# Mutating a minibinder against a Caloramator 8-oxo-dGTP diphosphatase

The binder covered a patch of strands and loops on 8-oxo-dGTP diphosphatase from Caloramator. This surface was rich in acidic side chains, mixed with a few lysines and aromatic rings. All structures and binding outcomes described here were computed by prediction, not measured.

Target sequence: MKEVTAAIIIEDDKVLIAKRKDGNIKGKWEFPGGKVEKGESYEDCLIREIKEELNIEIEIIKHYQTNIHTYDNGVIKLIAFIAKAETFDFVLSVHDEIKWVDASELLNFDLAPADIPIAEQLIKDINNNIL

Starting binder, 84 residues: QRSLSEIREEARRLFRELYRVEKRIARASGAPSRIRRSRAYRLARRFQFRLFQGELSEAEARAVLRLSERILRAARRELRRAQQ

Here is the predicted structure of the unmutated complex.
Amino acid sequence: MKEVTAAIIIEDDKVLIAKRKDGNIKGKWEFPGGKVEKGESYEDCLIREIKEELNIEIEIIKHYQTNIHTYDNGVIKLIAFIAKAETFDFVLSVHDEIKWVDASELLNFDLAPADIPIAEQLIKDINNNIL
Amino acid sequence: QRSLSEIREEARRLFRELYRVEKRIARASGAPSRIRRSRAYRLARRFQFRLFQGELSEAEARAVLRLSERILRAARRELRRAQQ
């Protein structure tokens, strides 16, 4: 089972999403992250992936949700964390675009399938003042 | 006089430098920087994000830049003390 991390980066009540420029989910929006490498903690993986993909530094606040998602060619374990941006000098290497959006609008975007349950929970949690 | 675009770019650069200084403070002292917990820092972060979102007037953007420069100077002072 492939383990993949995702960052739910929140600033001023807006959530960062990024649009993939290549691959299976080209043109879809995601919570950015990446595959866990051997010997790497989930947190270290996420910090590394965000630096590689977006060139920014983040502070991980807490684990948020872990989901199992089945694709036609395999199963992934998606481990999502709440984070804050430490820097804002974005340089995109695997995405065409980033957006900071209100959580209530997340489902208006064409999200990668694995990220949809995360977005649904975020909307609920923000509406209930849990975040 | 700097344009709003130039102010934003300088603010991005200052925040990268502030991150580097805070990281060095933490290494030297074994604890997060004191400036990171200050009211001035929290104020700077709040307005800085709004600056990047295009929500500030030119006058407000210049004020945020000046505040960010003061925060960076204070962080550099803290680093010097931590290295003593």
């Amino acid at each position: 089972m492939k383990e993949v991390t995702a960052a739910i980066i929140i600033e001023d009540d807006k959530v960062l999403i990024a649009k993939r420029k290549d691959g299976n989910i080209k043109g879809k929006w995601e919570f950015p992250g990446g595959k866990v490498e051997k010997g790497e903690s989930y947190e270290d993986c996420l910090i590394r992936e965000i630096k590689e993909e977006l060139n920014i530094e983040i502070e991980i606040i807490k684990h948020y949700q872990t989901n199992i998602h089945t694709y036609d060619n395999g199963v992934i374990k998606l481990i999502a964390f709440i984070a804050k941006a430490e820097t804002f000098d974005f340089v995109l290497s695997v995405h065409d675009e980033i957006k900071w959006v209100d959580a209530s609008e997340l489902l208006n975007f064409d999200l990668a399938p694995a990220d949809i349950p995360i977005a649904e929970q975020l909307i609920k949690d923000i509406n209930n003042n849990i975040l | 006089q700097r344009s709003l675009s130039e102010i934003r770019e300088e603010a991005r650069r200052l925040f990268r430098e502030l991150y580097r200084v805070e990281k060095r403070i933490a290494r030297a002292s074994g604890a997060p920087s004191r400036i990171r917990r200050s009211r001035a820092y929290r104020l700077a972060r709040r307005f800085q994000f709004r600056l990047f979102q295009g929500e500030l007037s030119e006058a407000e953007a210049r004020a945020v830049l000046r505040l960010s420069e003061r925060i960076l100077r204070a962080a550099r002072r803290e680093l010097r003390r931590a290295q003593q």

In the starting model, the binder's first helix laid Arg12, Arg16 and Tyr19 against the target's loops around Glu57 and Asp89. Its second helix paired Arg45 with target Glu11 and set Phe49, Phe52 and Gln53 against an aromatic patch formed by target Phe88 and Trp100. Each mutant was made from, and compared with, the best binder so far, called the working design.

1. With Arg12Lys, the binder was predicted to bind about as before. Arg12, in helix 1, had rested on target Phe88 and Asp89, whereas lysine found no steady partner. Binder Arg16 also lost its links to target Asn55, Glu57 and Thr87, apparently at little cost. The mutation was not kept.

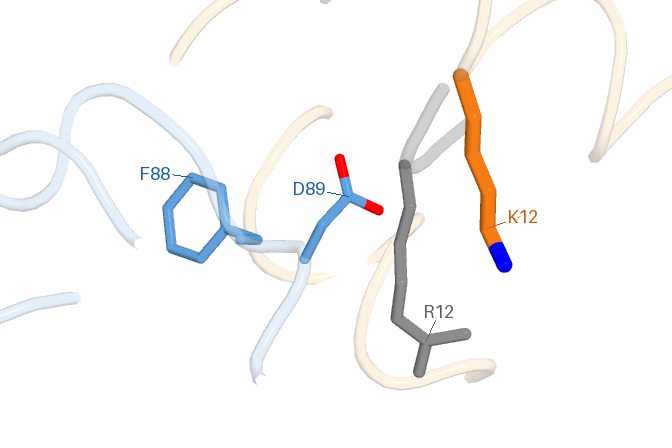
Arg12Lys beside target Phe88 and Asp89, with the old side chain gray, the new one orange and target residues blue. Each close-up shows one of several predicted models, with close polar atoms joined by dashes; the text goes by what most predictions agree on, which may be fewer bonds.

2. Arg45Glu was predicted to impair binding severely and was dropped. In helix 2, Arg45 had formed a salt bridge with target Glu11 and a hydrogen bond to the backbone of target Ala85. The mutant could not be placed reliably on the target. Glutamate cannot donate that hydrogen bond, and its charge probably repelled Glu11.

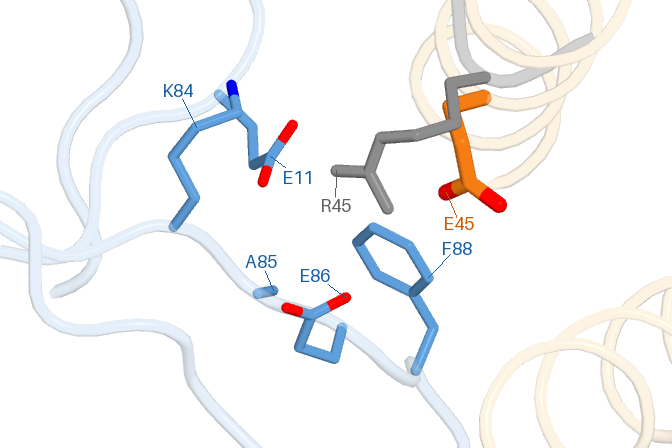
Arg45Glu laid onto the earlier design's pose, near target Glu11, Lys84 and Ala85.

3. The call for Arg16Lys was that predicted binding fell sharply, so arginine stayed. This helix 1 residue had reached the target's Asn55 backbone, Glu57, Thr87 and Asp89. Lysine held only Asp89 and sat near the like charge of target Lys51, while binder Arg12 slipped off Asp89. Arginine's broad guanidinium group may span these partners better, although mutant 1 shed several of the same bonds harmlessly, so their loss was not the whole explanation.

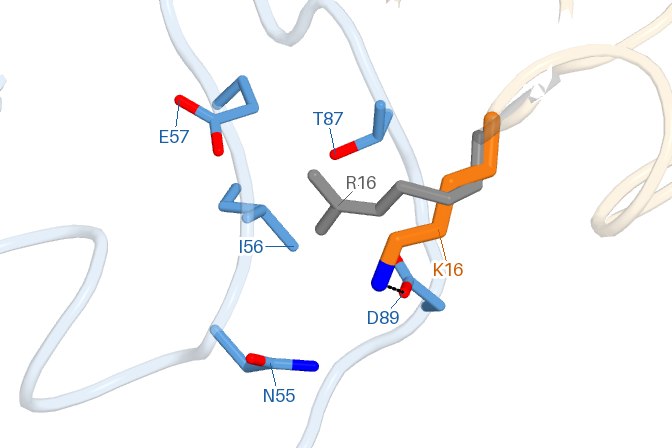
Arg16Lys with target Asn55, Glu57, Thr87 and Asp89.

4. Modelled binding by the Ser29Thr mutant resembled that of the working design, which stayed in place. Neither side chain at this helix 1 position engaged the target steadily.

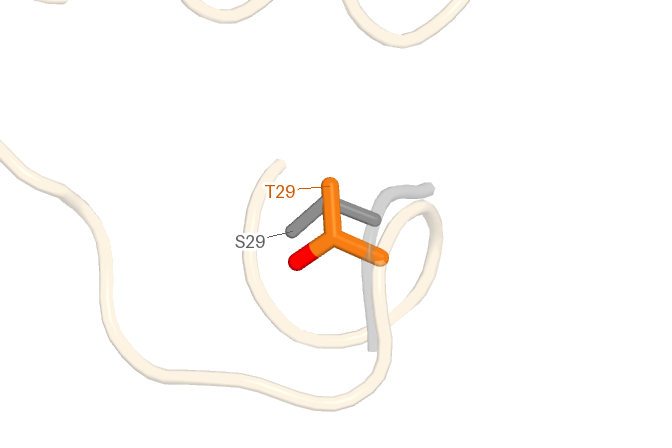
Ser29Thr, with no target residue close enough to draw.

5. Carrying Phe15Asn + Arg16Tyr + Phe52Met + Gln53Lys, the binder was expected to bind far less readily, and the set was discarded. Binder Phe15 had grazed target Glu86 and Thr87, while Phe52 and Gln53 had covered the target's aromatic patch. No dependable arrangement emerged for the mutant. Removing Arg16's salt bridges was a plausible cause, but no single mutation could be blamed.

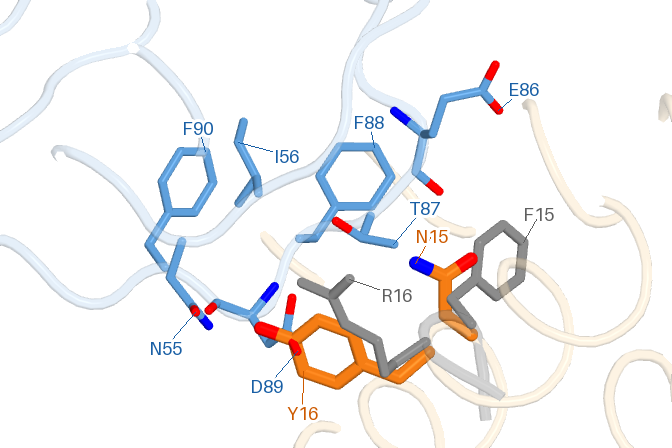
Arg16Tyr and Phe15Asn laid onto the earlier design's pose, near target Asn55, Thr87, Phe88 and Asp89.

6. Arg12Met + Arg16Lys + Phe49Met + Arg50Lys impaired predicted binding and was set aside. In helix 1, Met12 retained target Asp89 but not Phe88, and Lys16 bridged to target Asp89 but not Glu57. In helix 2, Met49 and Lys50 both lacked the earlier contact with target Asp12. Binder Phe52 also moved from target Phe88 to Phe90 and Ile98, and binder Gln53 left target Trp100. Given mutant 3, Arg16Lys probably contributed.

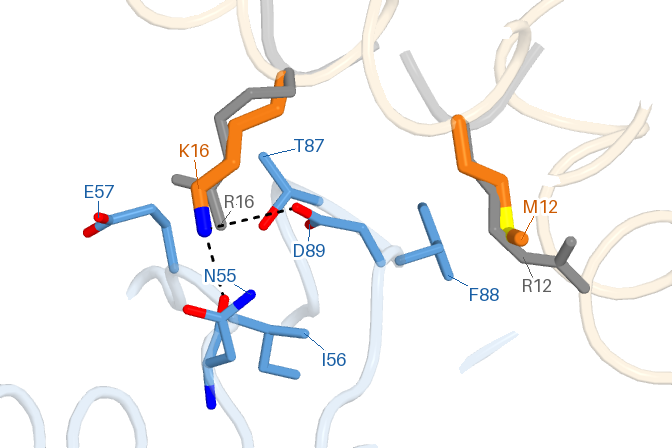
Arg16Lys and Arg12Met with target Asn55, Glu57, Phe88 and Asp89.

7. For Phe49Tyr, the computed call was that binding went down, and phenylalanine stayed. Tyrosine still lay against target Glu11, Phe88 and Trp100 but lost Asp12. Elsewhere, binder Arg37 took over Arg36's salt bridges to target Glu59 and Glu86. The added hydroxyl may have been awkward to bury, though the contacts did not establish this.

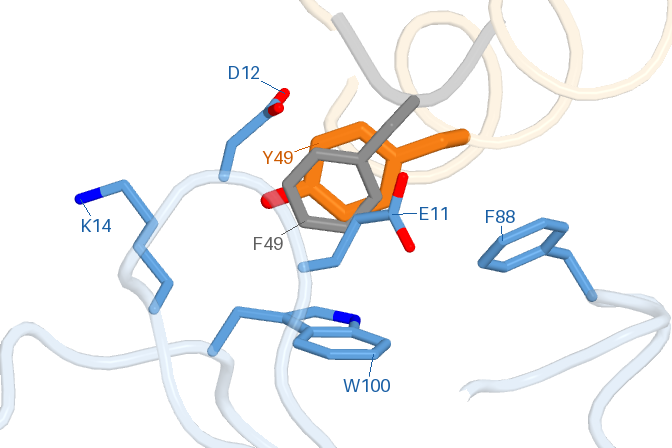
Phe49Tyr among target Glu11, Asp12, Phe88 and Trp100.

8. Predicted binding by the Arg50Lys mutant roughly matched that of the working design, and it was not adopted. Arginine had only brushed target Asp12 from helix 2, whereas lysine formed a salt bridge with it. Such pairs often yield little, because both charges must give up favorable contact with water.

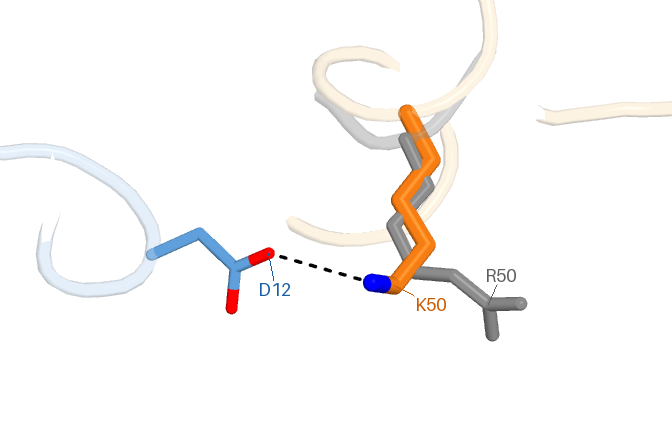
Arg50Lys beside target Asp12.

9. With Phe49Val, the binder was modelled as binding much as before, so the working design stood. Valine still reached target Glu11, Phe88 and Trp100, though not Asp12, suggesting that a ring was unnecessary here. Meanwhile binder Arg12 lost target Asp89, and binder Arg16 lost target Asn55 and Glu57.

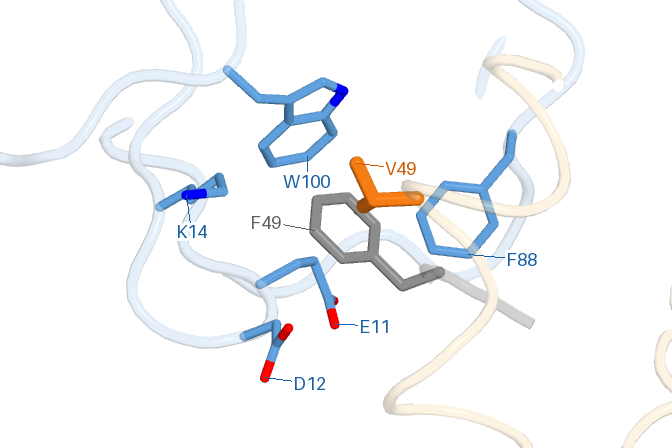
Phe49Val among target Glu11, Asp12, Phe88 and Trp100.

10. Gln48Met improved predicted binding and entered the working design. Neither residue at this helix 2 position held a steady target contact, so the contacts did not explain the gain. A nonpolar side chain may simply have suited the neighborhood of target Phe88 better than an amide.

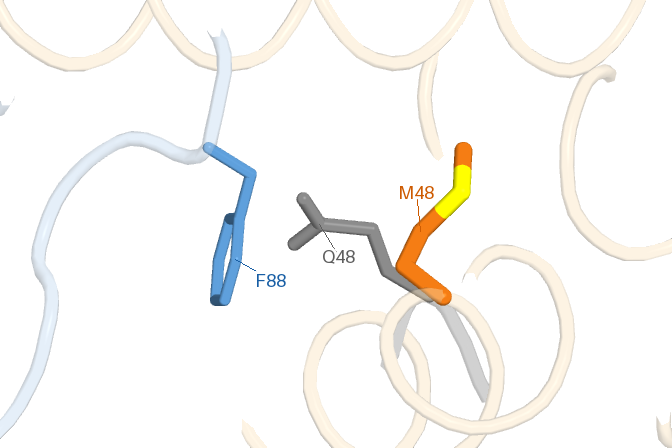
Gln48Met near target Phe88.

11. The call for Phe49Val, now alongside Met48, was that predicted binding rose, and it was carried forward. Valine kept target Glu11 and Trp100 and exchanged Asp12 for Lys14. Binder Arg45 traded its bond to target Ala85 for a salt bridge with Glu59 and packing against Lys84, while binder Arg46 met target Glu11. The same mutation had been neutral in mutant 9, so its value depended on its neighbor; perhaps the smaller residue let the helix settle once methionine was present.

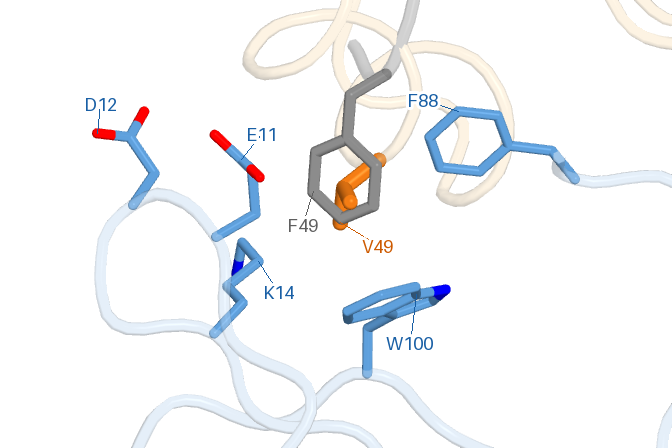
Phe49Val with target Glu11, Asp12, Lys14 and Trp100.

12. Computed binding by the Phe15Val + Tyr41Arg + Arg50Gly + Glu55Tyr mutant trailed far behind that of the working design, and it was rejected. Binder Phe15 had by then leaned on target Phe88, and binder Glu55, in a loop, had paired with target Lys14. Binder Tyr41 and Arg50 had only skimmed target Glu86 and Asp12, respectively. The mutant's placement was uncertain. Lost packing, a lost salt bridge or a helix loosened by glycine could each have contributed.

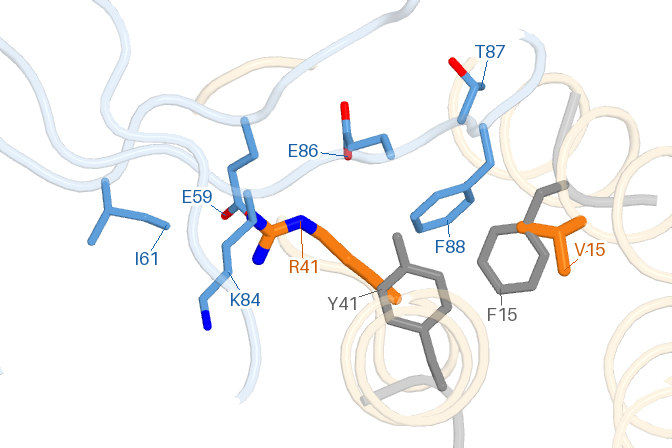
Tyr41Arg and Phe15Val laid onto the earlier design's pose, near target Glu59, Lys84, Glu86 and Phe88.

13. Given Phe15Asn alone, the binder was expected to bind less readily, so phenylalanine remained in helix 1. Asparagine still touched target Phe88, but a small polar amide was probably a poor substitute for one ring against another. Binder Arg45 and Arg46 also lost the contacts gained in mutant 11, and Arg45 returned to target Ala85.

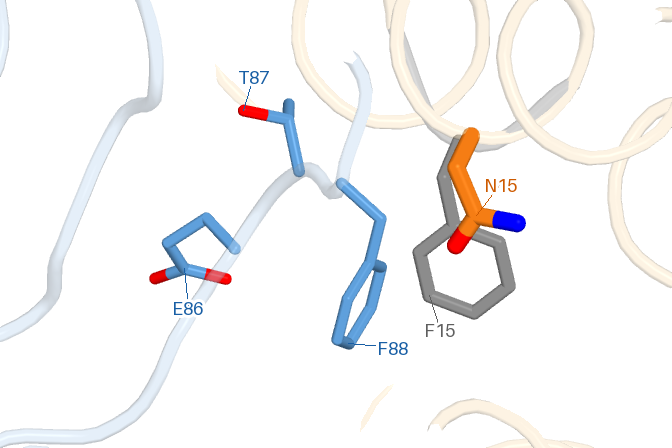
Phe15Asn beside target Glu86, Thr87 and Phe88.

14. Leu14Thr + Phe52Thr + Gln53Asn + Arg73Ala was predicted to improve binding, and all four joined the working design. In helix 2, Thr52 lay against target Phe90, Ile98 and Trp100 in place of Phe88. Binder Asn53 preserved the packing on Trp100 and added a hydrogen bond to its backbone. Binder Arg45 regained target Ala85 and leaned on Glu11 and Phe88 but released Glu59, while binder Arg16 and Tyr19 lost hydrogen bonds. Binder positions 14 and 73 had no steady partners before or after, making the shorter side chains at 52 and 53 the likelier contributors, although neither was tested alone.

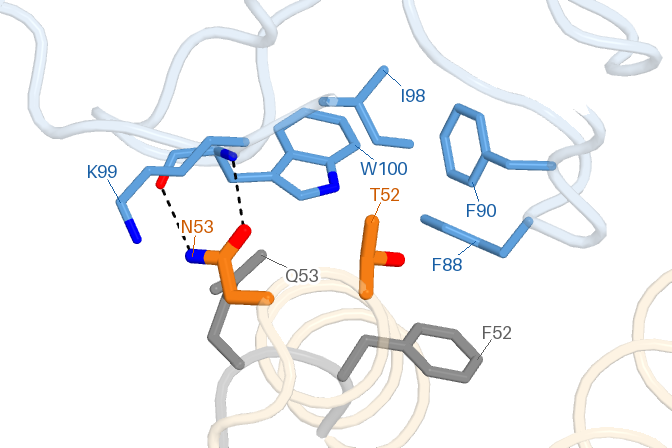
Phe52Thr and Gln53Asn with target Phe88, Phe90, Ile98 and Trp100.

15. For Arg12Lys on this new background, the call was that predicted binding stayed flat. Lysine held target Asp89 but gave up Phe88, and the mutation was not retained.

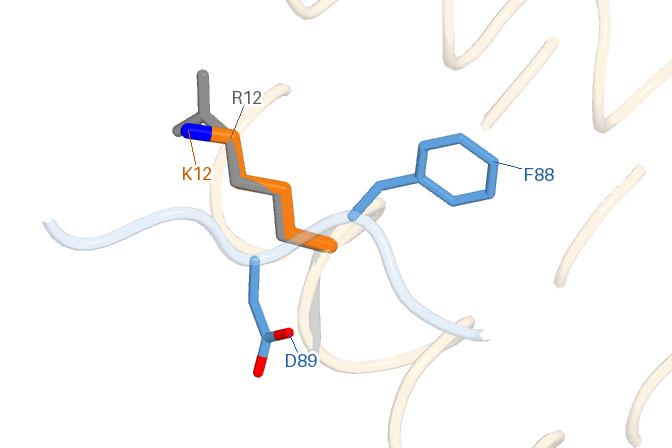
Arg12Lys near target Phe88 and Asp89.

16. Modelled binding by the Arg12Gln mutant resembled that of the working design, which was left unchanged. Glutamine preserved the packing against target Phe88 and Asp89 and added a hydrogen bond to the Phe88 backbone. A positive charge therefore seemed dispensable here.

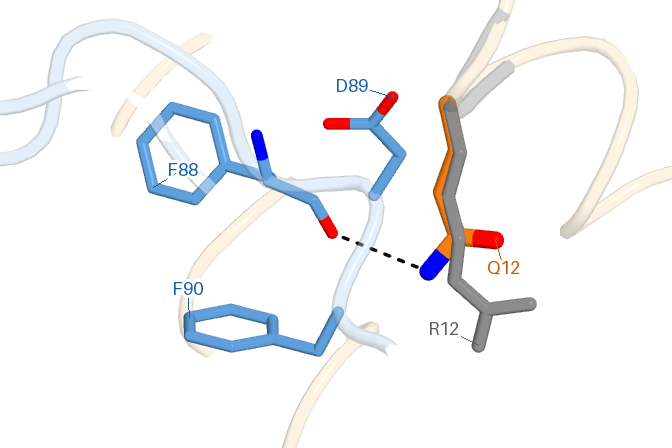
Arg12Gln with target Phe88, Asp89 and Phe90.

17. With Arg77Ala, the binder was predicted to bind about as before, and the mutation was not taken up. This helix 3 position had no lasting contact with the target as either residue.

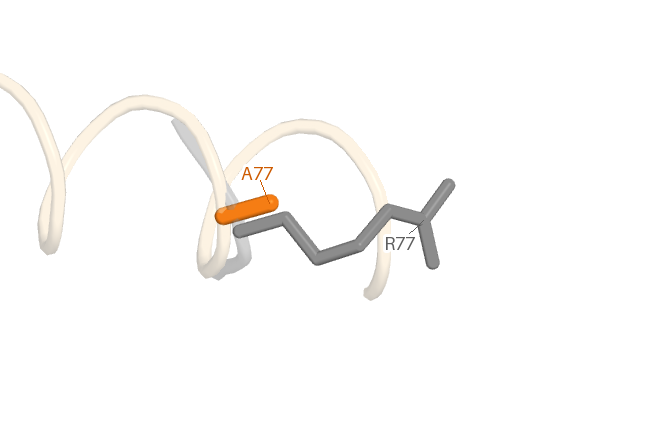
Arg77Ala, with no target residue near enough to draw.

The best design overall was mutant 14, which carried Leu14Thr + Gln48Met + Phe49Val + Phe52Thr + Gln53Asn + Arg73Ala. Its predicted binding was far better than that of the starting binder, and its interface was modelled with confidence.

Final sequence: QRSLSEIREEARRTFRELYRVEKRIARASGAPSRIRRSRAYRLARRFMVRLTNGELSEAEARAVLRLSERILAAARRELRRAQQ

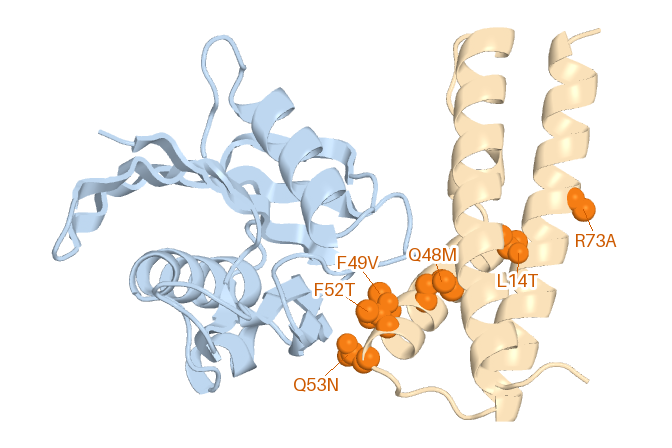
The whole final complex, with the target pale blue, the binder pale orange and side chains that differ from the start as orange spheres.

Overall, the predictions favored a binder that met the target's acidic residues with arginines and covered its aromatic rings closely. Binder position 16 called for arginine, facing target Glu57 and Asp89, and position 45 did far better with arginine than glutamate opposite target Glu11. Target Phe88 was best served by nonpolar partners, binder Phe15 and Met48, both of which rested on it in the final model. Around target Trp100, the favored binder residues were compact: Val49, once Met48 was present, and Thr52 with Asn53, which arrived as part of a group.

The predictions argued against an acid at binder position 45, lysine at 16, asparagine at 15 and tyrosine at 49. Single mutations at binder positions 12, 29, 50 and 77 made little predicted difference, even when they added a salt bridge or hydrogen bond.